# Mutating a minibinder against a DUF35 domain-containing protein

The surface covered by the binder lay along a β-strand of a DUF35 domain-containing protein from Pseudomonadota, extending over neighbouring strands and their flanking loops. The 65-residue minibinder paired its third strand with this target strand through backbone hydrogen bonds and rested its first helix on a largely nonpolar patch alongside.

Target sequence: MNSHSIGNGAMPTLTMAGTRPYPPTLSLFTAEFWRALGTGRFQTTHCPQCDRLSFPPKPFCPHCWHRSVQWREILPRGVIYSATTVHAAPKVFRTEAPYQVCIVDLHAGLRIATRLLDDTPTAQALGRKVELAVLAYEDGPLFAARLIPQT

Starting binder sequence: MKEEIEDVIYLLMQILNYEGIPFEIESIEPKRSENPDIIIYRLTVKGKDKKGYEEYIIDIYFKKN

The predicted pose of the binder on its target:
């Protein structure tokens, strides 16, 4: 098999105005994650010793302390385990409306926190299927979760 | 449940601090839910900006199994 992707089956991309409201702290190791994200691929680190994934990516395994890890592309879909509403955000830093964060159990076996784009009541988000999407800003990408429509 | 909420709080701290907002958790209190299948915890959080400390309210929702 020469490729794992056919056509434009990568993460959906949403074009955003302006620059990222929370640009990442750059590190040499995490640059690979951001480069891949900009092409619509969600990559993170896998430990060859304990066979677990980790996020954010680190050059070592935080589960078993193995000193090396492998980059692995994972399917960016999962189920919302927990959801939150942030009722008051500081207006000085940005003009964003109140927003939601969700804790997602990705099918690949990785639990992450990310913003939830949908404007659904927080209780109704629990247990919903989500996919991660790229938020393409002028200065680089971010990612967030969005609900997968039910039948 | 205590360990599960600590994991969720840890992940929230990563994303909120990632946004460049330093904050501290002031309290964690159970909140009444009309839906018996849903558990809610209310976090009172202190965050600092140009005007000093501001108080934030974060509600965390879980589905009871």
């Amino acid at each position: 098999m020469n490729s794992h992707s056919i056509g434009n089956g990568a993460m959906p991309t949403l074009t955003m105005a302006g620059t990222r409201p929370y640009p990442p702290t750059l590190s040499l190791f995490t640059a690979e994650f951001w480069r891949a994200l900009g092409t619509g691929r969600f990559q993170t680190t896998h430990c060859p010793q304990c066979d677990r994934l980790s996020f954010p990516p680190k050059p070592f395994c935080p589960h078993c302390w193995h000193r090396s890890v492998q980059w692995r592309e994972i399917l960016p879909r999962g189920v919302i385990y927990s959801a939150t509403t942030v009722h008051a955000a500081p207006k000085v830093f940005r003009t964003e409306a109140p927003y939601q964060v969700c804790i997602v159990d990705l099918h690949a076996g990785l639990r992450i926190a990310t913003r939830l784009l949908d404007d659904t009541p927080t209780a109704q988000a629990l247990g919903r299927k989500v996919e991660l999407a790229v938020l393409a800003y002028e200065d680089g990408p971010l990612f967030a979760a969005r609900l997968i429509p039910q039948t | 449940m205590k360990e599960e909420i600590e994991d969720v709080i840890y992940l929230l701290m990563q994303i909120l601090n990632y946004e460049g907002i330093p904050f501290e958790i002031e309290s964690i209190e159970p909140k009444r839910s009309e839906n018996p299948d849903i558990i809610i915890y209310r976090l009172t959080v202190k965050g600092k900006d140009k005007k000093g400390y501001e108080e934030y309210i974060i509600d965390i929702y879980f589905k009871k199994n």

All structures were generated computationally, and effects on binding were predicted from those models rather than measured. Each step mutated the running best, initially the starting design, and was compared with it.

## Step 1: Glu55Ser

With Glu55Ser in place, the binder roughly matched the running best in predicted binding. Both residues at this third-strand position only grazed target Ala88, suggesting that the glutamate contributed little. The mutation was not kept.

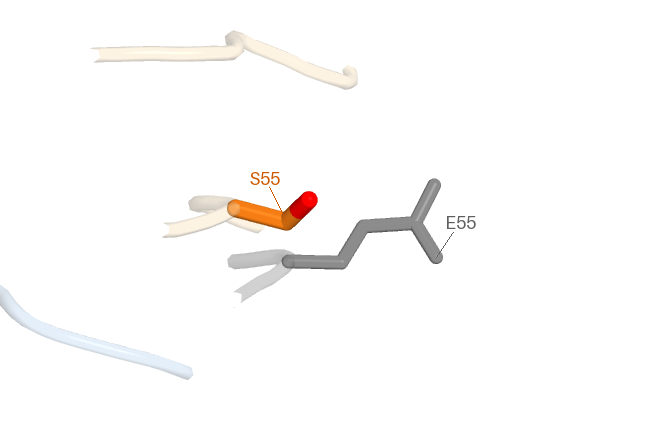
Glu55Ser, with the old side chain gray and the new one orange; target residues, blue in close-ups, are too distant to appear here. In every panel, a dashed line is a polar contact in that particular model; the text follows the consensus of the predictions, so the two can differ.

## Step 2: Tyr18Met

The binder was modified by Tyr18Met, and its predicted affinity rose. The tyrosine, in the first helix, had rested against target Tyr22, whereas methionine made no persistent contact. Elsewhere, binder Ile58 gained packing against target Val86, and binder Tyr56 lost contact with target Ala88. Removing the ring may have let the binder settle differently, although the local contacts did not explain the gain. Met18 was carried forward.

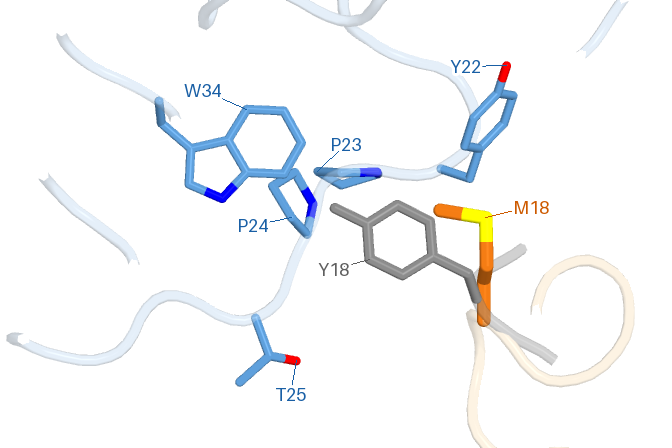
Tyr18Met beside target Tyr22, Pro23, Pro24, Thr25 and Trp34.

## Step 3: Glu4Arg/Asp59Ser

The prediction for Glu4Arg/Asp59Ser was a poorer binder. In the helix, Arg4 replaced the glutamate's packing against target Tyr81 with a hydrogen bond. In the third strand, Ser59 preserved the backbone pairing with target Thr85 and the hydrogen bond and packing with target His87. Binder Glu19 also reached target Phe93. These contacts offered no clear explanation, and neither mutation could be blamed alone. Both were discarded.

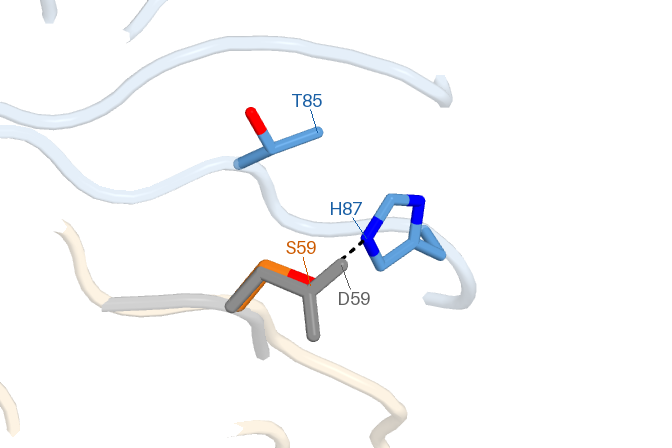
Asp59Ser with target Thr85 and His87.

## Step 4: Glu4Thr

With Glu4Thr in place, predicted binding was much weaker than for the running best. The shorter threonine scarcely reached target Tyr81, against which glutamate had packed. Lost reach and the poor fit of β-branched residues in helices may both have contributed. Glu4 was retained.

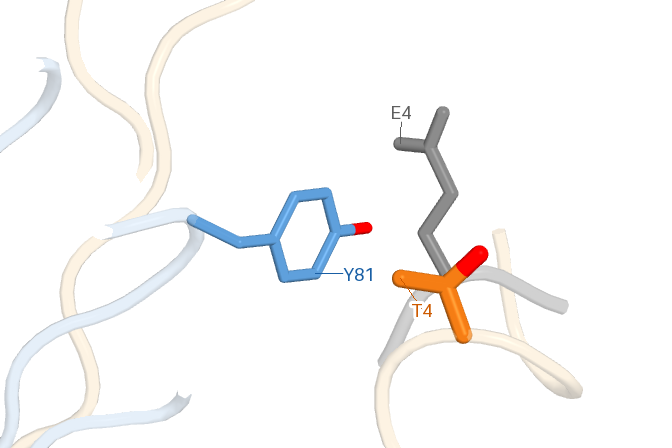
Glu4Thr beside target Tyr81.

## Step 5: Lys63Ile

The binder was altered by Lys63Ile, and its modelled grip loosened. Both side chains, at the end of the third strand, lay against target Leu126, so the contacts left the loss unexplained. A more hydrophobic residue did not help despite the nonpolar partner, and Lys63 stayed.

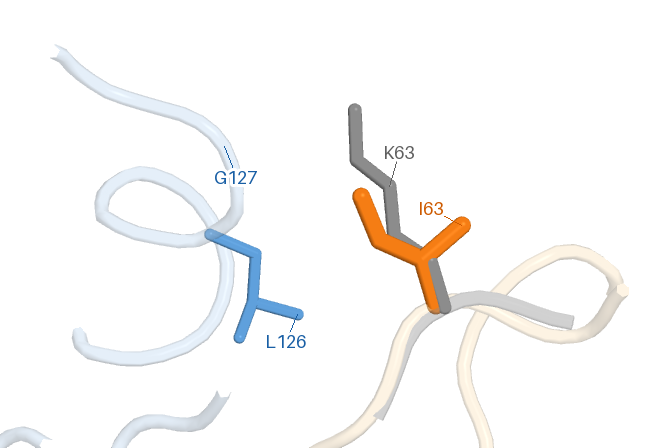
Lys63Ile near target Leu126 and Gly127.

## Step 6: Glu4Tyr

The predicted binding outcome for Glu4Tyr was a large loss. Tyrosine packed against target Tyr81, as glutamate had, so touching that ring was evidently insufficient. Arginine, threonine and tyrosine all removed a negative charge, which may have mattered, although no salt bridge to the target was seen here. The mutation was rejected.

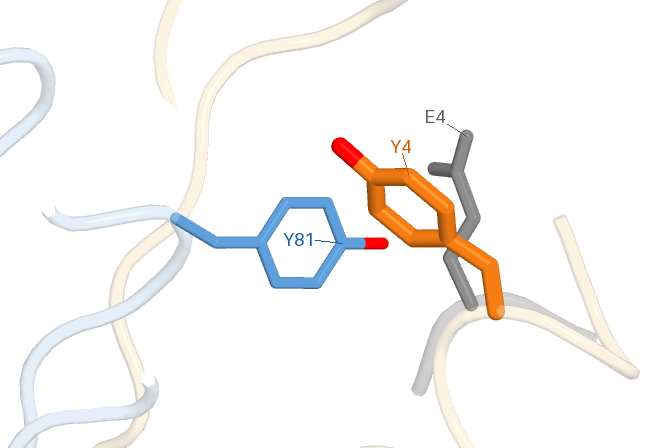
Glu4Tyr with target Tyr81.

## Step 7: Gln14Ala

Carrying Gln14Ala, the binder fell far behind the running best in predicted binding. This helical glutamine had only brushed target Pro56, and alanine made no lasting contact. Binder Ile15 also lost its packing against target Val101. The glutamine may have helped position the helix, but such small contact changes hardly accounted for so large a loss. Gln14 was kept.

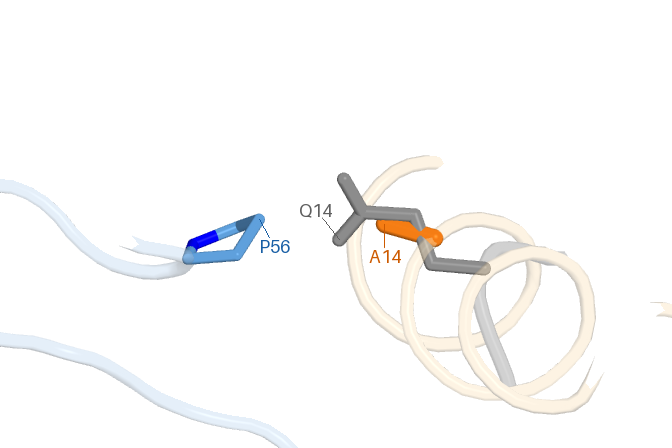
Gln14Ala near target Pro56.

## Step 8: Leu11Ala

When Leu11Ala was introduced, computed affinity fell. Leucine had extended from the helix to target Ile103 and Arg111; alanine touched target Ile103 and Ala113. Binder Leu16 and Asn17 gained contacts with target Phe93 and Tyr22, respectively, while binder Ile60 lost target Thr84. The helix probably shifted around the smaller side chain without making up for leucine's bulk. Leu11 remained.

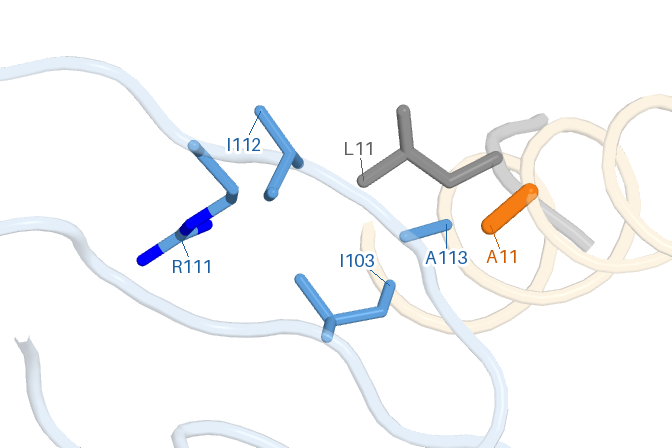
Leu11Ala among target Ile103, Arg111, Ile112 and Ala113.

## Step 9: Ile60Gln/Phe62Gln

Ile60Gln/Phe62Gln was predicted to give a far poorer binder. In the third strand, Ile60 had packed against target Thr84, and Phe62 against target Tyr81 and Ser82; the glutamines made only glancing contacts. Binder Tyr61 lost its backbone hydrogen bond to target Ser82, and binder Leu11 and Ile15 parted from target Arg111 and Ala113, respectively. The polar pair seemingly unsettled both strand and helix, though their separate effects were unknown. Neither was kept.

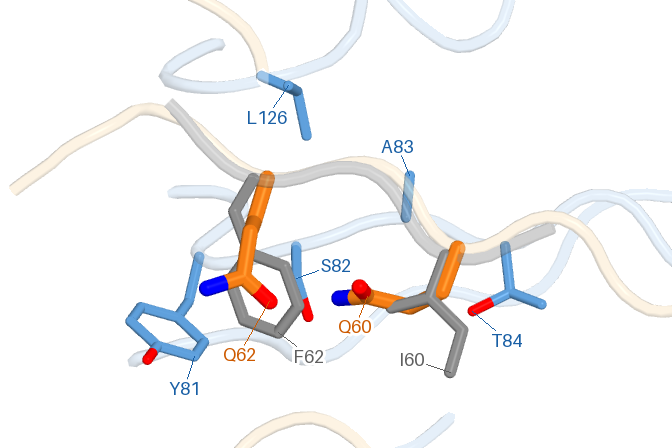
Ile60Gln/Phe62Gln facing target Tyr81, Ser82, Ala83, Thr84 and Leu126.

## Step 10: Ile15Tyr

With Ile15Tyr in place, predicted binding was stronger than for the running best. Tyrosine preserved this helical position's packing against target Val101, Ala113 and Thr114, reached target Arg115 and hydrogen-bonded to target Tyr22. A longer, hydroxyl-tipped ring plausibly suited a nonpolar patch with a polar rim. Binder Val8 and Glu19 also gained contacts with target Ser82 and Phe93, respectively, and binder Glu54 hydrogen-bonded to the backbone of target Lys91, while binder Leu12 left target Thr84. This design became the running best.

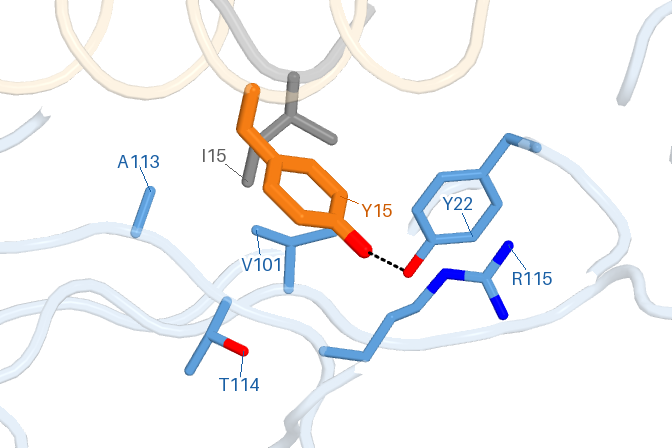
Ile15Tyr among target Tyr22, Val101, Ala113, Thr114 and Arg115.

## Step 11: Glu19Phe/Ile38Val

The binder was altered by Glu19Phe/Ile38Val, and its modelled grip tightened. At the end of the helix, Glu19 had touched target Tyr22 and Phe93 and formed a salt bridge with target Arg115. Phenylalanine instead nestled among target Tyr22, Pro24, Trp34 and Leu142. In the second strand, Val38 maintained isoleucine's contacts with target Ala123 and Leu126.

Binder Met18 gained a backbone hydrogen bond with target Thr25 and packing against target Phe55, and binder Gln14 settled onto target Pro56. Binder Val8 and Tyr15 lost target Ser82 and Val101, respectively. Aromatic packing may have outweighed the lost salt bridge, but neither mutation was tested alone. Both were carried forward.

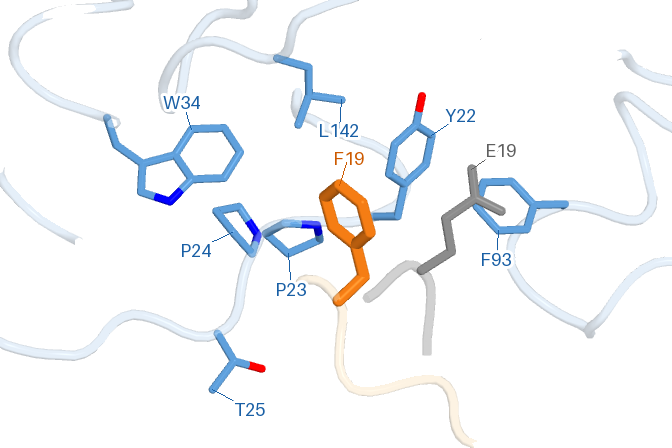
Glu19Phe with target residues including Tyr22, Pro24, Trp34, Phe93 and Leu142.

## Step 12: Ile57Leu

Against the running best, the predicted outcome for Ile57Leu was essentially even. Leucine lost the packing against target His87 but kept the backbone hydrogen bond to it, suggesting that strand pairing mattered more here than side-chain shape. Ile57 stayed.

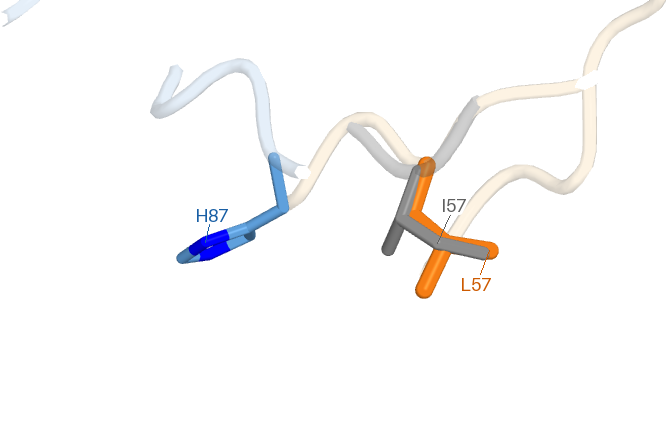
Ile57Leu beside target His87.

## Step 13: Glu54Val/Lys63Asn

With Glu54Val/Lys63Asn in place, the binder was predicted to perform about as well as the running best. In the third strand, Val54 gave up glutamate's packing against target Pro90, hydrogen bond to the target Lys91 backbone and salt bridge with target Arg94. Asn63 still touched target Leu126. Those loop contacts may have been dispensable, unless the mutations offset one another. Neither was adopted.

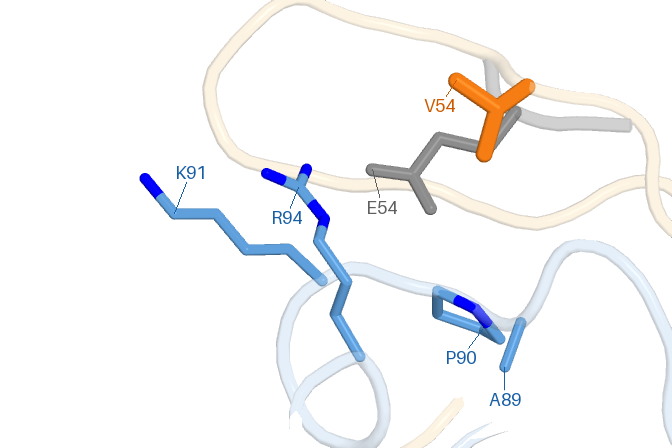
Glu54Val near target Ala89, Pro90, Lys91 and Arg94.

## Step 14: Leu16Phe

The helix was modified by Leu16Phe, and predicted affinity rose. Leucine had skimmed target Phe93, while phenylalanine lightly touched target Val86 and Tyr99. Binder Tyr15 renewed its packing against target Arg115. The ring may have steadied its neighbour, since its own contacts explained little. Phe16 joined the running best.

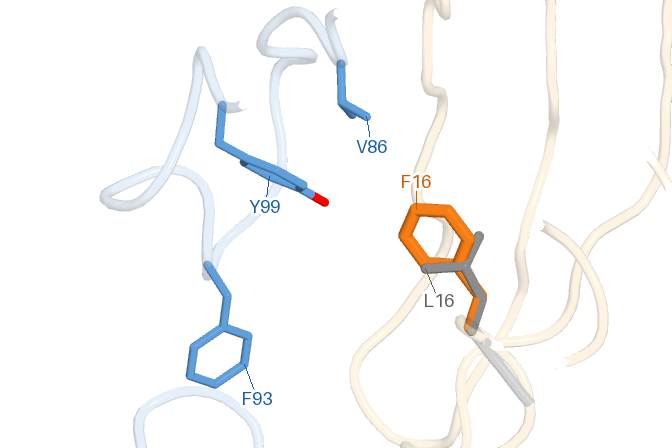
Leu16Phe with target Val86, Phe93 and Tyr99.

## Step 15: Lys51Glu

Lys51Glu was predicted to be roughly neutral. The lysine, in a binder loop, had no stable target partner, whereas glutamate formed a salt bridge with target Lys91. Peripheral charge pairs compete with water, which may explain the lack of benefit. The mutation was set aside.

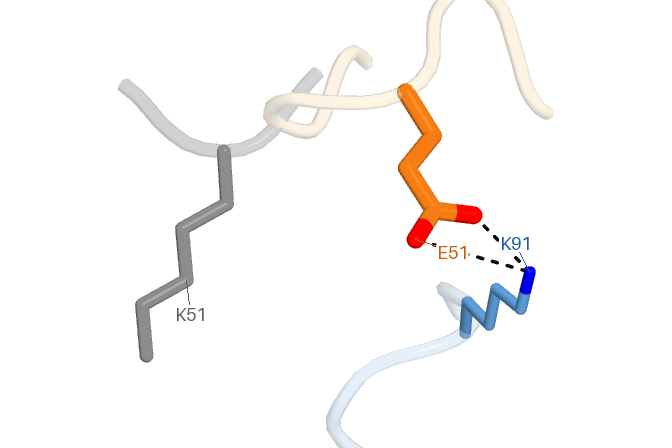
Lys51Glu near target Lys91, with the old binder superimposed on the new pose.

## Step 16: Ile5Leu

With Ile5Leu in place, expected binding was about the same as for the running best. Neither helical residue consistently touched the target, and the loss of packing between binder Glu54 and target Lys91 had no evident cost. Ile5 was retained.

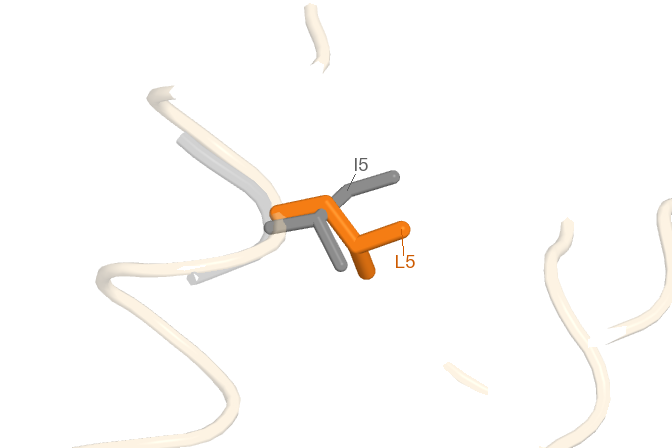
Ile5Leu, with no target residue near enough to be drawn.

## The resulting design: Ile15Tyr/Leu16Phe/Tyr18Met/Glu19Phe/Ile38Val

The overall best design emerged from step 14. It was predicted to bind far better than the starting design, and its interface was modelled with confidence.

Final binder sequence: MKEEIEDVIYLLMQYFNMFGIPFEIESIEPKRSENPDVIIYRLTVKGKDKKGYEEYIIDIYFKKN

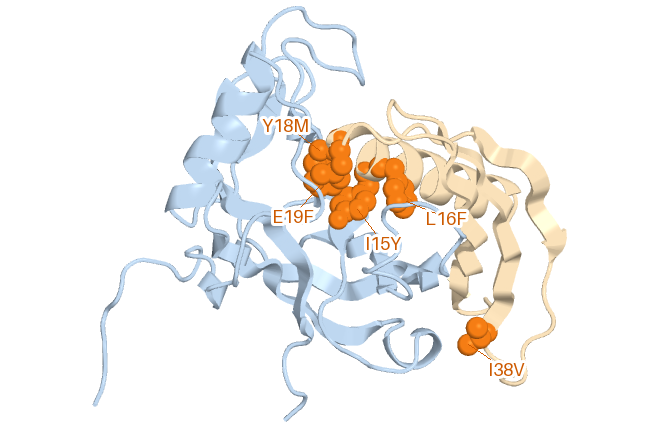
The whole final complex, with the target pale blue, the binder pale orange and side chains that differ from the start as orange spheres.

The predictions favoured a binder strand whose positions 57, 59 and 61 paired with the backbone of target His87, Thr85 and Ala83, supported by hydrophobic binder residues Ile60 and Phe62. Along the binder helix, they favoured glutamate at 4 beside target Tyr81, leucine's bulk at 11 against target Ile103, glutamine at 14, and aromatic rings at 15 and 16. At the helix end, flexible Met18 and aromatic Phe19, the latter introduced together with Val38, occupied the nonpolar surface around target Trp34.

Added or lost salt bridges to the target loop bearing Lys91 and Arg94 appeared to matter little. The changes to avoid, by these predictions, were replacing binder Glu4, trimming Leu11 or Gln14 to alanine, placing isoleucine at 63, and making positions 60 and 62 polar together.